# Tuning a nanobody against a nuclear transport factor 2 family protein

The target is a nuclear transport factor 2 family protein from a Chloroflexota bacterium.

Target sequence: MQLSGDDRTAIQDLVSRYNMAHDTDDVDGWLDTFTEDATFITGRSRREGHAELREFFLHGGERLPNVRHITYNSVFEPIEGESERVMMHSDLLVFRADDPPVLVLTRRYHDTLRRDGGEWRFERREITAD

Starting nanobody, numbered sequentially rather than by an antibody scheme: QVQLVESGGGSVQAGGSLRLSCAASGKISDFFLVGWFRQAPGKEREGVAALIIGIGETYYADSVKGRFTVSLDNAKNTVYLQMNSLKPEDTALYYCAANDDLRIGISKPSPDGYWGQGTQVTVSA

Folding the sequences together gives this model.
């Protein structure tokens, strides 16, 4: 029912690994943050599974250089009767680490997280403007 | 969802100017990148100009740099492309595009982006 302190810490690590992998162009590290059957939704894009996620990650044209994804204000929503899944909503801030740093955009994450074999991963991640 | 409708195309002599408009039905400020692509007959669609929403930073293809200017009017939900010193090689169907992809897609069209139907620009010698 209630998420443990250890679970919250592990999920914070997951979120950090997702962002670091994205910002360092590490597709394998990024994919490892998702379950094999994960759904990823942003705008009109819907990707299912690691093969489609890989294609999405690699397809996007030139990278905006020097980007930092920062996830904050994570709020957990327990799923009734579930001990291996939780919903999470967060703010995403994207900076370009210029001098001075520039806030590029903000978004919201709406996630379902699943624990498999002691490891938390994104089962569903939706990104919205609000 | 969001619909993009281009206008302002037409025929002009070389050296002339045109201003294209792209009206969005939804909040254009909800996207990461908005911009213009063009396609000449028998050629691949190519990026022309783009603007990062929020910070207003612009990017241009080398072939149009210094002649074209992209801009955004948030209040009117409209993207503009001011085209000056037009050349016959600028003749193409011009598309407005927007995407929520956090990567800059000016060199490649985003397959998941929003696209208008295009407006024709014809530049005669």
């Amino acid at each position: 029912m209630q998420l443990s302190g250890d679970d919250r810490t592990a999920i914070q690590d997951l979120v950090s690994r997702y962002n670091m992998a994205h910002d360092t162009d590490d597709v394998d590290g990024w994919l490892d943050t998702f379950t094999e059957d994960a759904t990823f939704i942003t705008g009109r894009s819907r990707r299912e599974g690691h093969a489609e996620l890989r294609e999405f990650f690699l397809h996007g044209g030139e990278r905006l250089p020097n980007v930092r994804h920062i996830t904050y204000n994570s709020v957990f929503e327990p799923i009734e009767g579930e001990s291996e899944r939780v919903m999470m909503h967060s703010d995403l801030l994207v900076f370009r680490a210029d001098d001075p740093p520039v806030l590029v955009l903000t978004r919201r994450y709406h996630d379902t997280l699943r624990r498999d074999g002691g490891e938390w991963r994104f089962e569903r991640r939706e990104i919205t403007a609000d | 969802q969001v619909q993009l409708v281009e206008s302002g195309g037409g025929s002009v002599q070389a050296g002339g100017s045109l201003r294209l408009s792209c009206a969005a039905s939804g909040k254009i400020s909800d996207f990461f990148l908005v911009g213009w692509f063009r396609q000449a007959p028998g050629k691949e669609r190519e990026g022309v100009a783009a603007l990062i929403i929020g910070i207003g930073e612009t990017y241009y293809a080398d072939s149009v740099k210094g002649r074209f200017t992209v801009s955004l009017d948030n209040a009117k939900n409209t993207v503009y492309l001011q085209m000056n010193s037009l050349k016959p090689e600028d003749t193409a169907l011009y598309y407005c595009a927007a995407n929520d992809d956090l990567r800059i897609g000016i060199s490649k069209p985003s397959p998941d982006g929003y696209w208008g139907q295009g407006t024709q620009v014809t530049v005669s010698a």

All structures and binding changes here are computed predictions, not measurements.

## Step 1: Y59N

Problem: What happens when the binder's Y59, in CDR2, becomes a smaller asparagine?

Solution: The design ranks about level with the start, which remains the current lead. Tyrosine only grazes target L64 and R96, and asparagine makes no lasting contact, so the ring seems to contribute little.

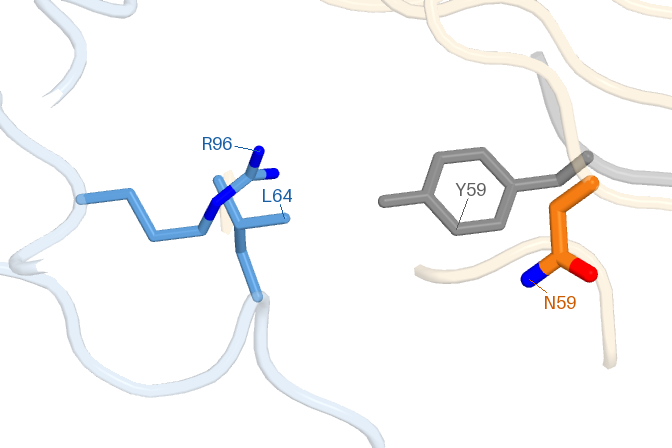
Y59N beside target L64 and R96, with the old side chain gray, the new one orange and target residues blue. Dashes in these pictures mark polar contacts in a single prediction; the text goes by what most predictions agree on, which may be fewer bonds.

## Step 2: E57S

Problem: Can serine stand in for the binder's E57 in CDR2?

Solution: The mutant is a poorer predicted binder, so E57 stays. Glutamate forms a salt bridge with target R96, whereas the short, neutral serine hardly reaches it. Losing that charge pair is the likely cost.

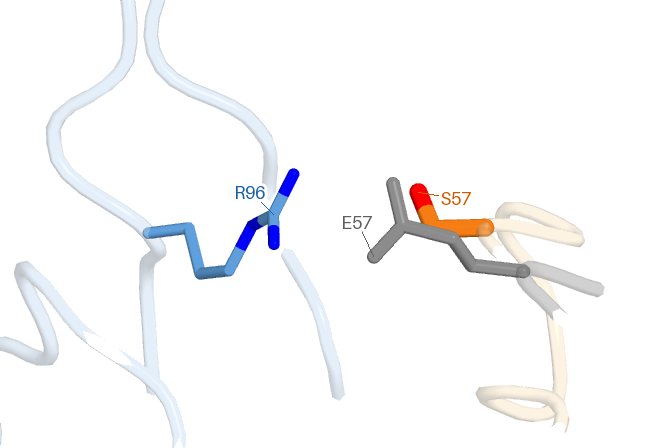
E57S with target R96.

## Step 3: D101S/L102F/G105R/Y114N

Problem: How does the binder respond to four simultaneous CDR3 mutations?

Solution: It ranks far lower, and the set is dropped. In the current lead, binder L102 rests against target H69, V94 and L105, and binder Y114 against target R44, while binder D101 and G105 make little or no contact. The mutant cannot be placed reliably on the target, so its contacts cannot single out a cause.

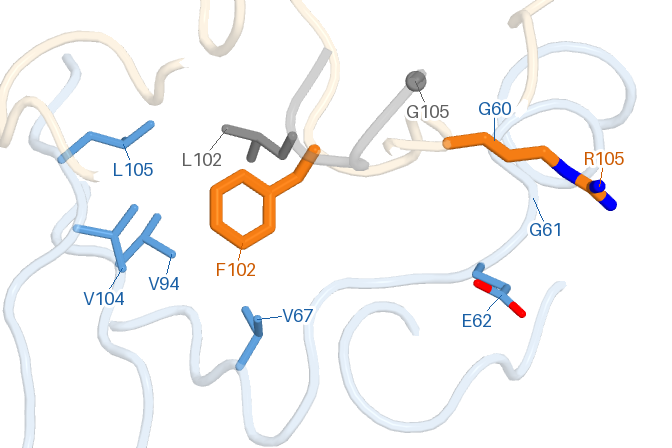
L102F and G105R with target G60, G61, E62, V67, V94, V104 and L105.

## Step 4: D100L

Problem: What if the binder's acidic D100, in CDR3, becomes leucine?

Solution: Predicted binding is essentially unchanged, and D100 stays. The salt bridge to target R107 gives way to a hydrogen bond from the leucine's backbone, and binder I104 gains packing against target E62. These contacts may offset the lost charge pair.

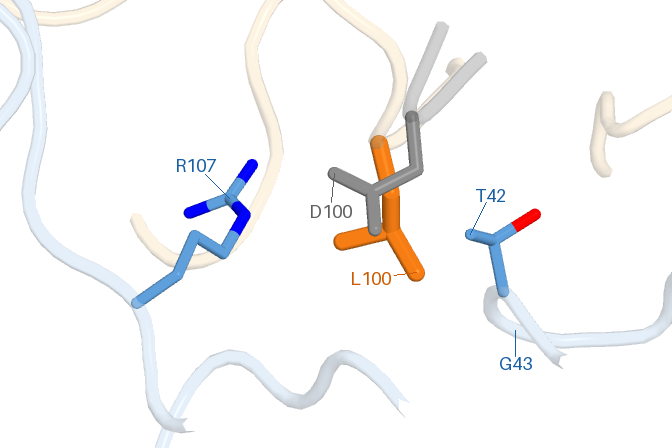
D100L with target T42, G43 and R107.

## Step 5: I52V/Y114W

Problem: What comes of trimming binder I52 in CDR2 while enlarging Y114 in CDR3?

Solution: The pair is predicted to stabilize the complex and gives the new current lead. Tryptophan covers target G43 as well as R44, where tyrosine packs against R44 alone. Valine gives up isoleucine's faint contacts with target L64 and V104, and binder I104 settles against target E62. The broader ring plausibly helps, but neither mutation is tested alone.

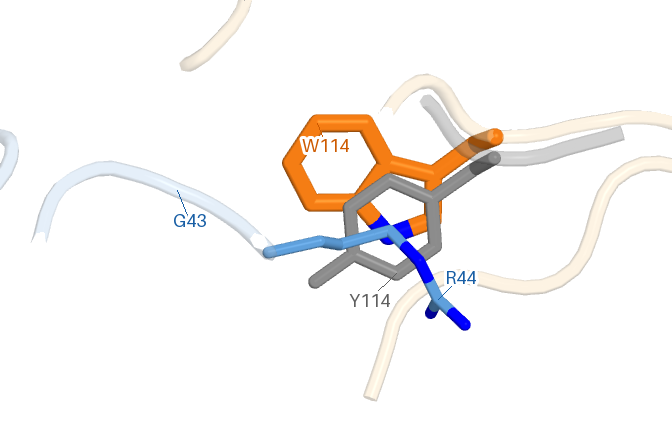
Y114W with target G43 and R44.

## Step 6: L102F

Problem: How does phenylalanine compare with leucine at binder position 102 in CDR3?

Solution: The two rank about the same, so the current lead stands. A backbone hydrogen bond with target L64 is exchanged for packing against target L105. Binder D100 and D101 gain contacts while binder F32 leaves target V104, which looks like an even trade.

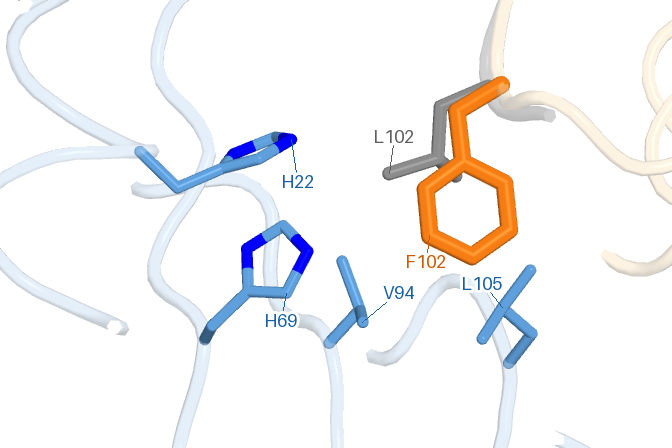
L102F with target H22, H69, V94 and L105.

## Step 7: F32W/G105E

Problem: What follows from a larger ring in the binder's CDR1 and a new acid in CDR3?

Solution: The design is expected to be a much weaker binder and is set aside. Tryptophan keeps phenylalanine's contacts with target L64 and L105 but loses V104. Glutamate hydrogen-bonds to target H59 and the G60 backbone, while binder L102 and I104 lose backbone bonds to target L64 and E62. Either the extra bulk or the loss of a flexible glycine could disturb the fit.

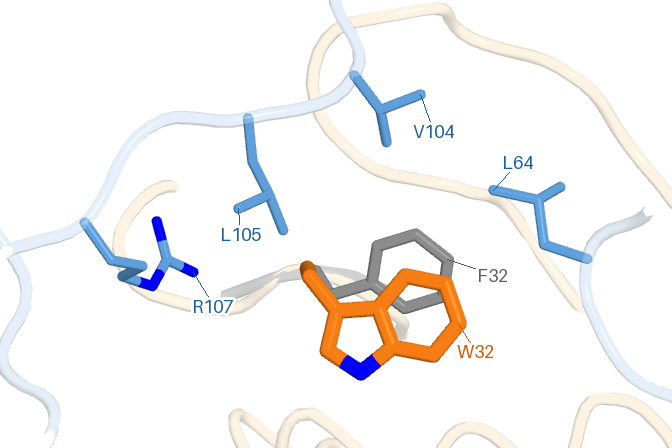
F32W with target L64, V104, L105 and R107.

## Step 8: F32L/I53L

Problem: How do leucines fare at binder positions 32 in CDR1 and 53 in CDR2?

Solution: The design is less likely to bind, by the model, and is not kept. Binder F32 spans target L64, V104 and L105, but leucine reaches only L105. Position 53 just brushes target V104 either way. Reduced coverage of this hydrophobic patch is a reasonable explanation, though the mutations are not separated.

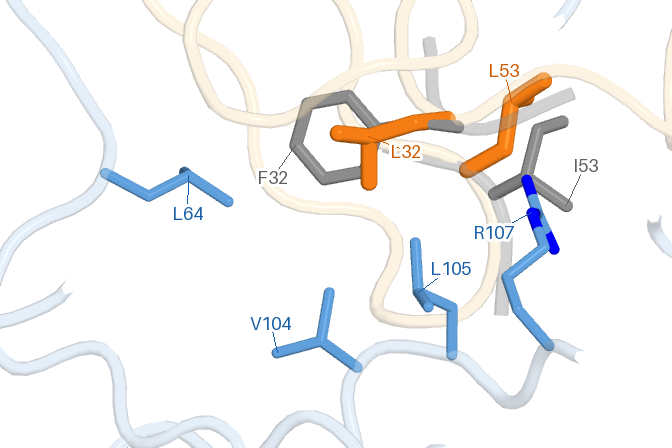
F32L/I53L with target L64, V104, L105 and R107.

## Step 9: G113H

Problem: What does histidine do in place of the binder's G113 in CDR3?

Solution: It yields a better predicted binder, which becomes the current lead. Both residues only skim target R44, so direct contact does not explain the gain. Elsewhere, binder D100 and D101 gain hydrogen bonds to target R107 and T42, while binder L102 and I104 lose their backbone bonds to the target. Replacing glycine may favor a different loop shape.

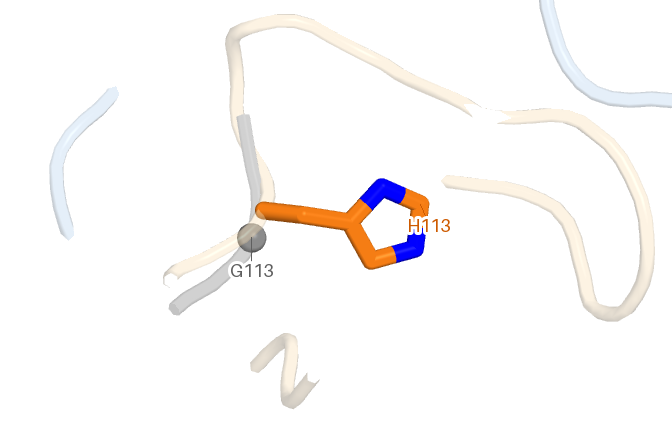
G113H, with no target residue near enough to draw.

## Step 10: I55T/D101F/L102V/R103K

Problem: What happens when a threonine in the binder's CDR2 accompanies three consecutive CDR3 mutations?

Solution: The set is predicted to destabilize the complex greatly and is discarded. Valine loses leucine's packing against target V67 and L105, and phenylalanine loses aspartate's hold on target T42. Lysine preserves arginine's salt bridge to target D25, but not its packing on target F56 or its bond to the target F57 backbone. Threonine retains contact with target V102 and V104, so the damage probably lies in CDR3.

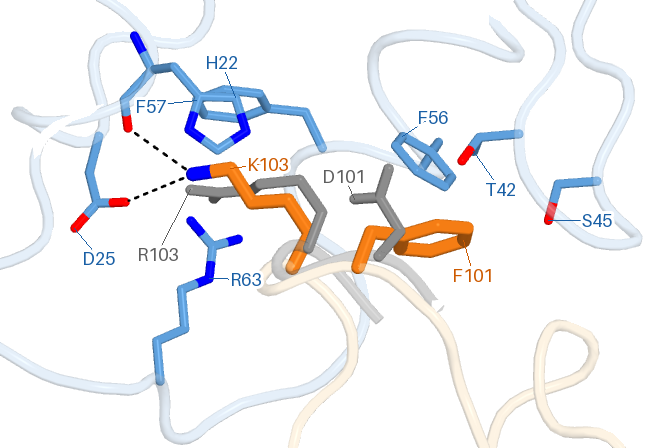
R103K and D101F with target H22, D25, T42, S45, F56, F57 and R63.

## Step 11: L102F

Problem: How does L102F fare now that the binder carries H113?

Solution: It is about equally likely to bind, by the model, and is not adopted. The pose shifts, with the ring packing against target L105, R107 and I127 where leucine meets V67 and L105. Binder F32 and I55 lose contact with target V104 and V102, respectively, perhaps cancelling any benefit.

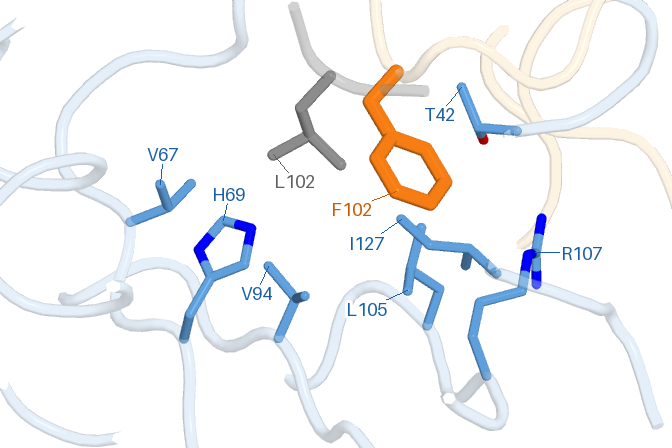
L102F with target T42, V67, H69, V94, L105, R107 and I127.

## Step 12: I53V

Problem: What is the effect of shortening the binder's I53, in CDR2, by one carbon?

Solution: The design ranks higher and takes over as the current lead. Neither side chain touches the target consistently, so the contacts leave this gain unexplained.

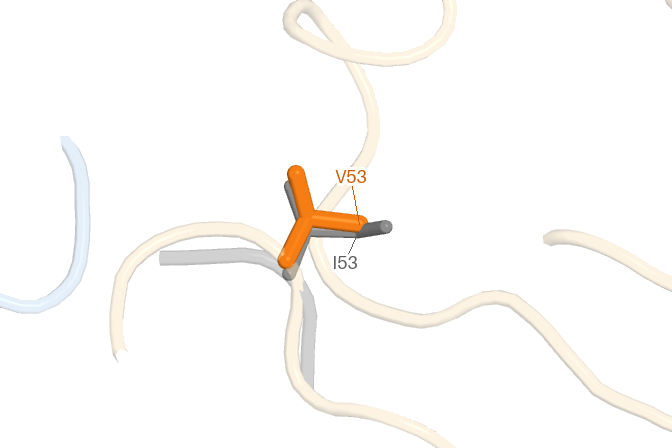
I53V, with no target residue within drawing range.

## Step 13: L33S/G56R/D101V/L102F

Problem: What results from mutating all three binder CDRs together?

Solution: The design is expected to be a stronger binder, and all four mutations enter the current lead. Binder positions 33 and 56 have no stable target contact before or after. Valine gives up aspartate's hydrogen bond but still packs against target T42 and F56. Phenylalanine lies against target L92, L105 and I127, replacing leucine's contacts with V67 and L105. Binder V52 and I55 also gain packing on target L64. A better hydrophobic fit may be responsible, though this step cannot divide the credit.

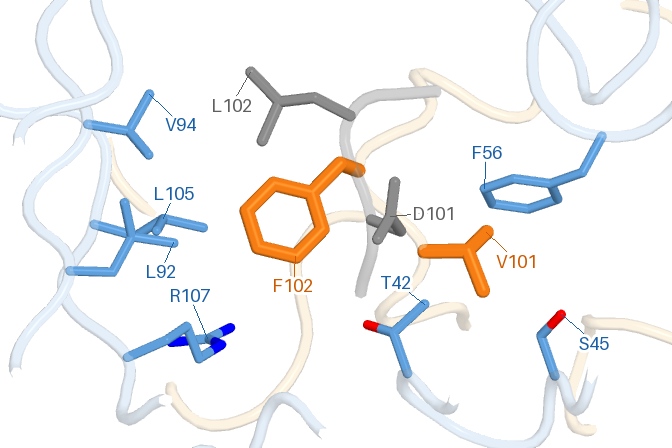
L102F and D101V with target T42, S45, F56, L92, V94, L105 and R107.

## Step 14: V101D

Problem: What if binder position 101 alone returns to aspartate?

Solution: The result is a poorer predicted binder, so valine stays. Aspartate still packs against target T42 and F56 and regains its hydrogen bond to T42, but binder D100 loses polar links to target T42, G43 and R107. This isolates valine as useful here, perhaps because one hydrogen bond does not repay the cost of partly burying a charge.

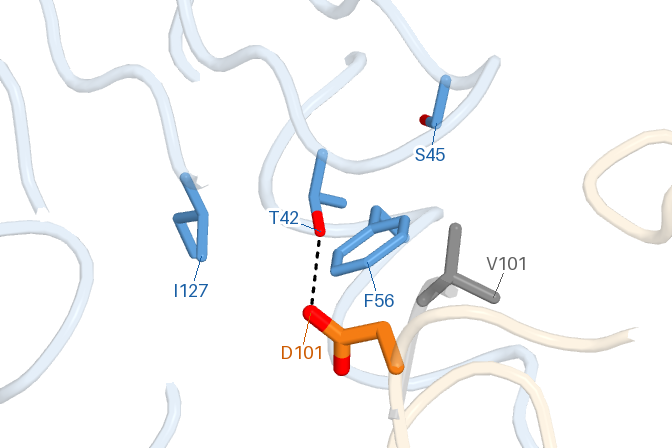
V101D with target T42, S45, F56 and I127.

## Step 15: P111E

Problem: What changes when glutamate replaces the binder's P111 in CDR3?

Solution: The rank hardly moves, and the current lead is retained. Proline lightly touches target R44, while glutamate hydrogen-bonds to it through its backbone. The new charge forms no salt bridge, which may be why it adds little.

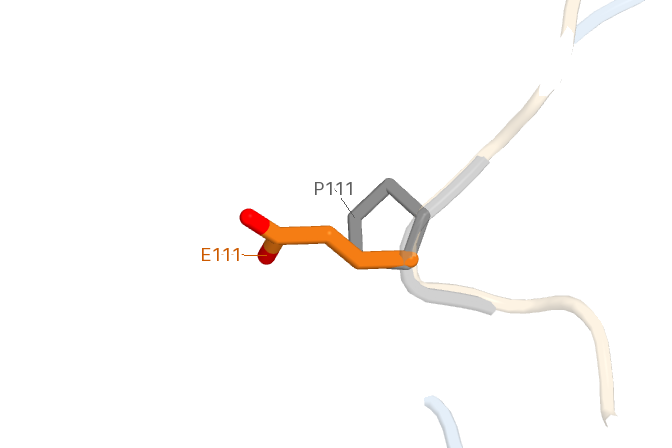
P111E, with no target residue close enough to show.

## What the target wants from a binder

The best design comes from step 13 and carries L33S/I52V/I53V/G56R/D101V/L102F/G113H/Y114W. It ranks far higher than the start, and its interface is predicted with confidence.

Final sequence: QVQLVESGGGSVQAGGSLRLSCAASGKISDFFSVGWFRQAPGKEREGVAALVVGIRETYYADSVKGRFTVSLDNAKNTVYLQMNSLKPEDTALYYCAANDVFRIGISKPSPDHWWGQGTQVTVSA

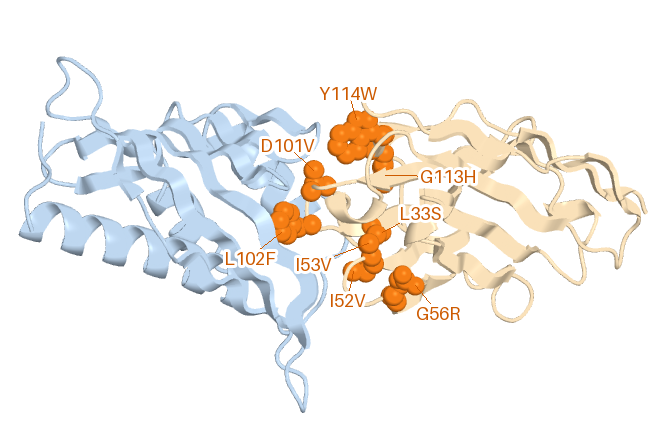
The final complex, with the target pale blue, the binder pale orange and side chains that differ from the start as orange spheres.

The predictions favor hydrophobic coverage of target L64, V104 and L105, supplied collectively by binder F32, V52 and I55. In CDR3, they prefer nonpolar valine to aspartate at 101, against target T42 and F56. Binder position 102 accepts leucine or phenylalanine near target L105. Binder R103 and I104 hold the target loop from G60 to L64, and the broad ring of binder W114 covers target G43 and R44. Binder V53 and H113 are also favored, apparently for indirect reasons.

Among the charges, the acid at binder position 57, facing target R96, has the clearest support. Binder D100 pairs with target R107 but is replaceable in the starting design, and the salt bridge from binder D112 to target R47 is untested.

The predictions argue against serine at binder position 57 and a return to aspartate at 101. Resizing binder F32, placing a charge at G105, or shortening L102 and R103 also warrants caution, although those mutations appear only in combinations.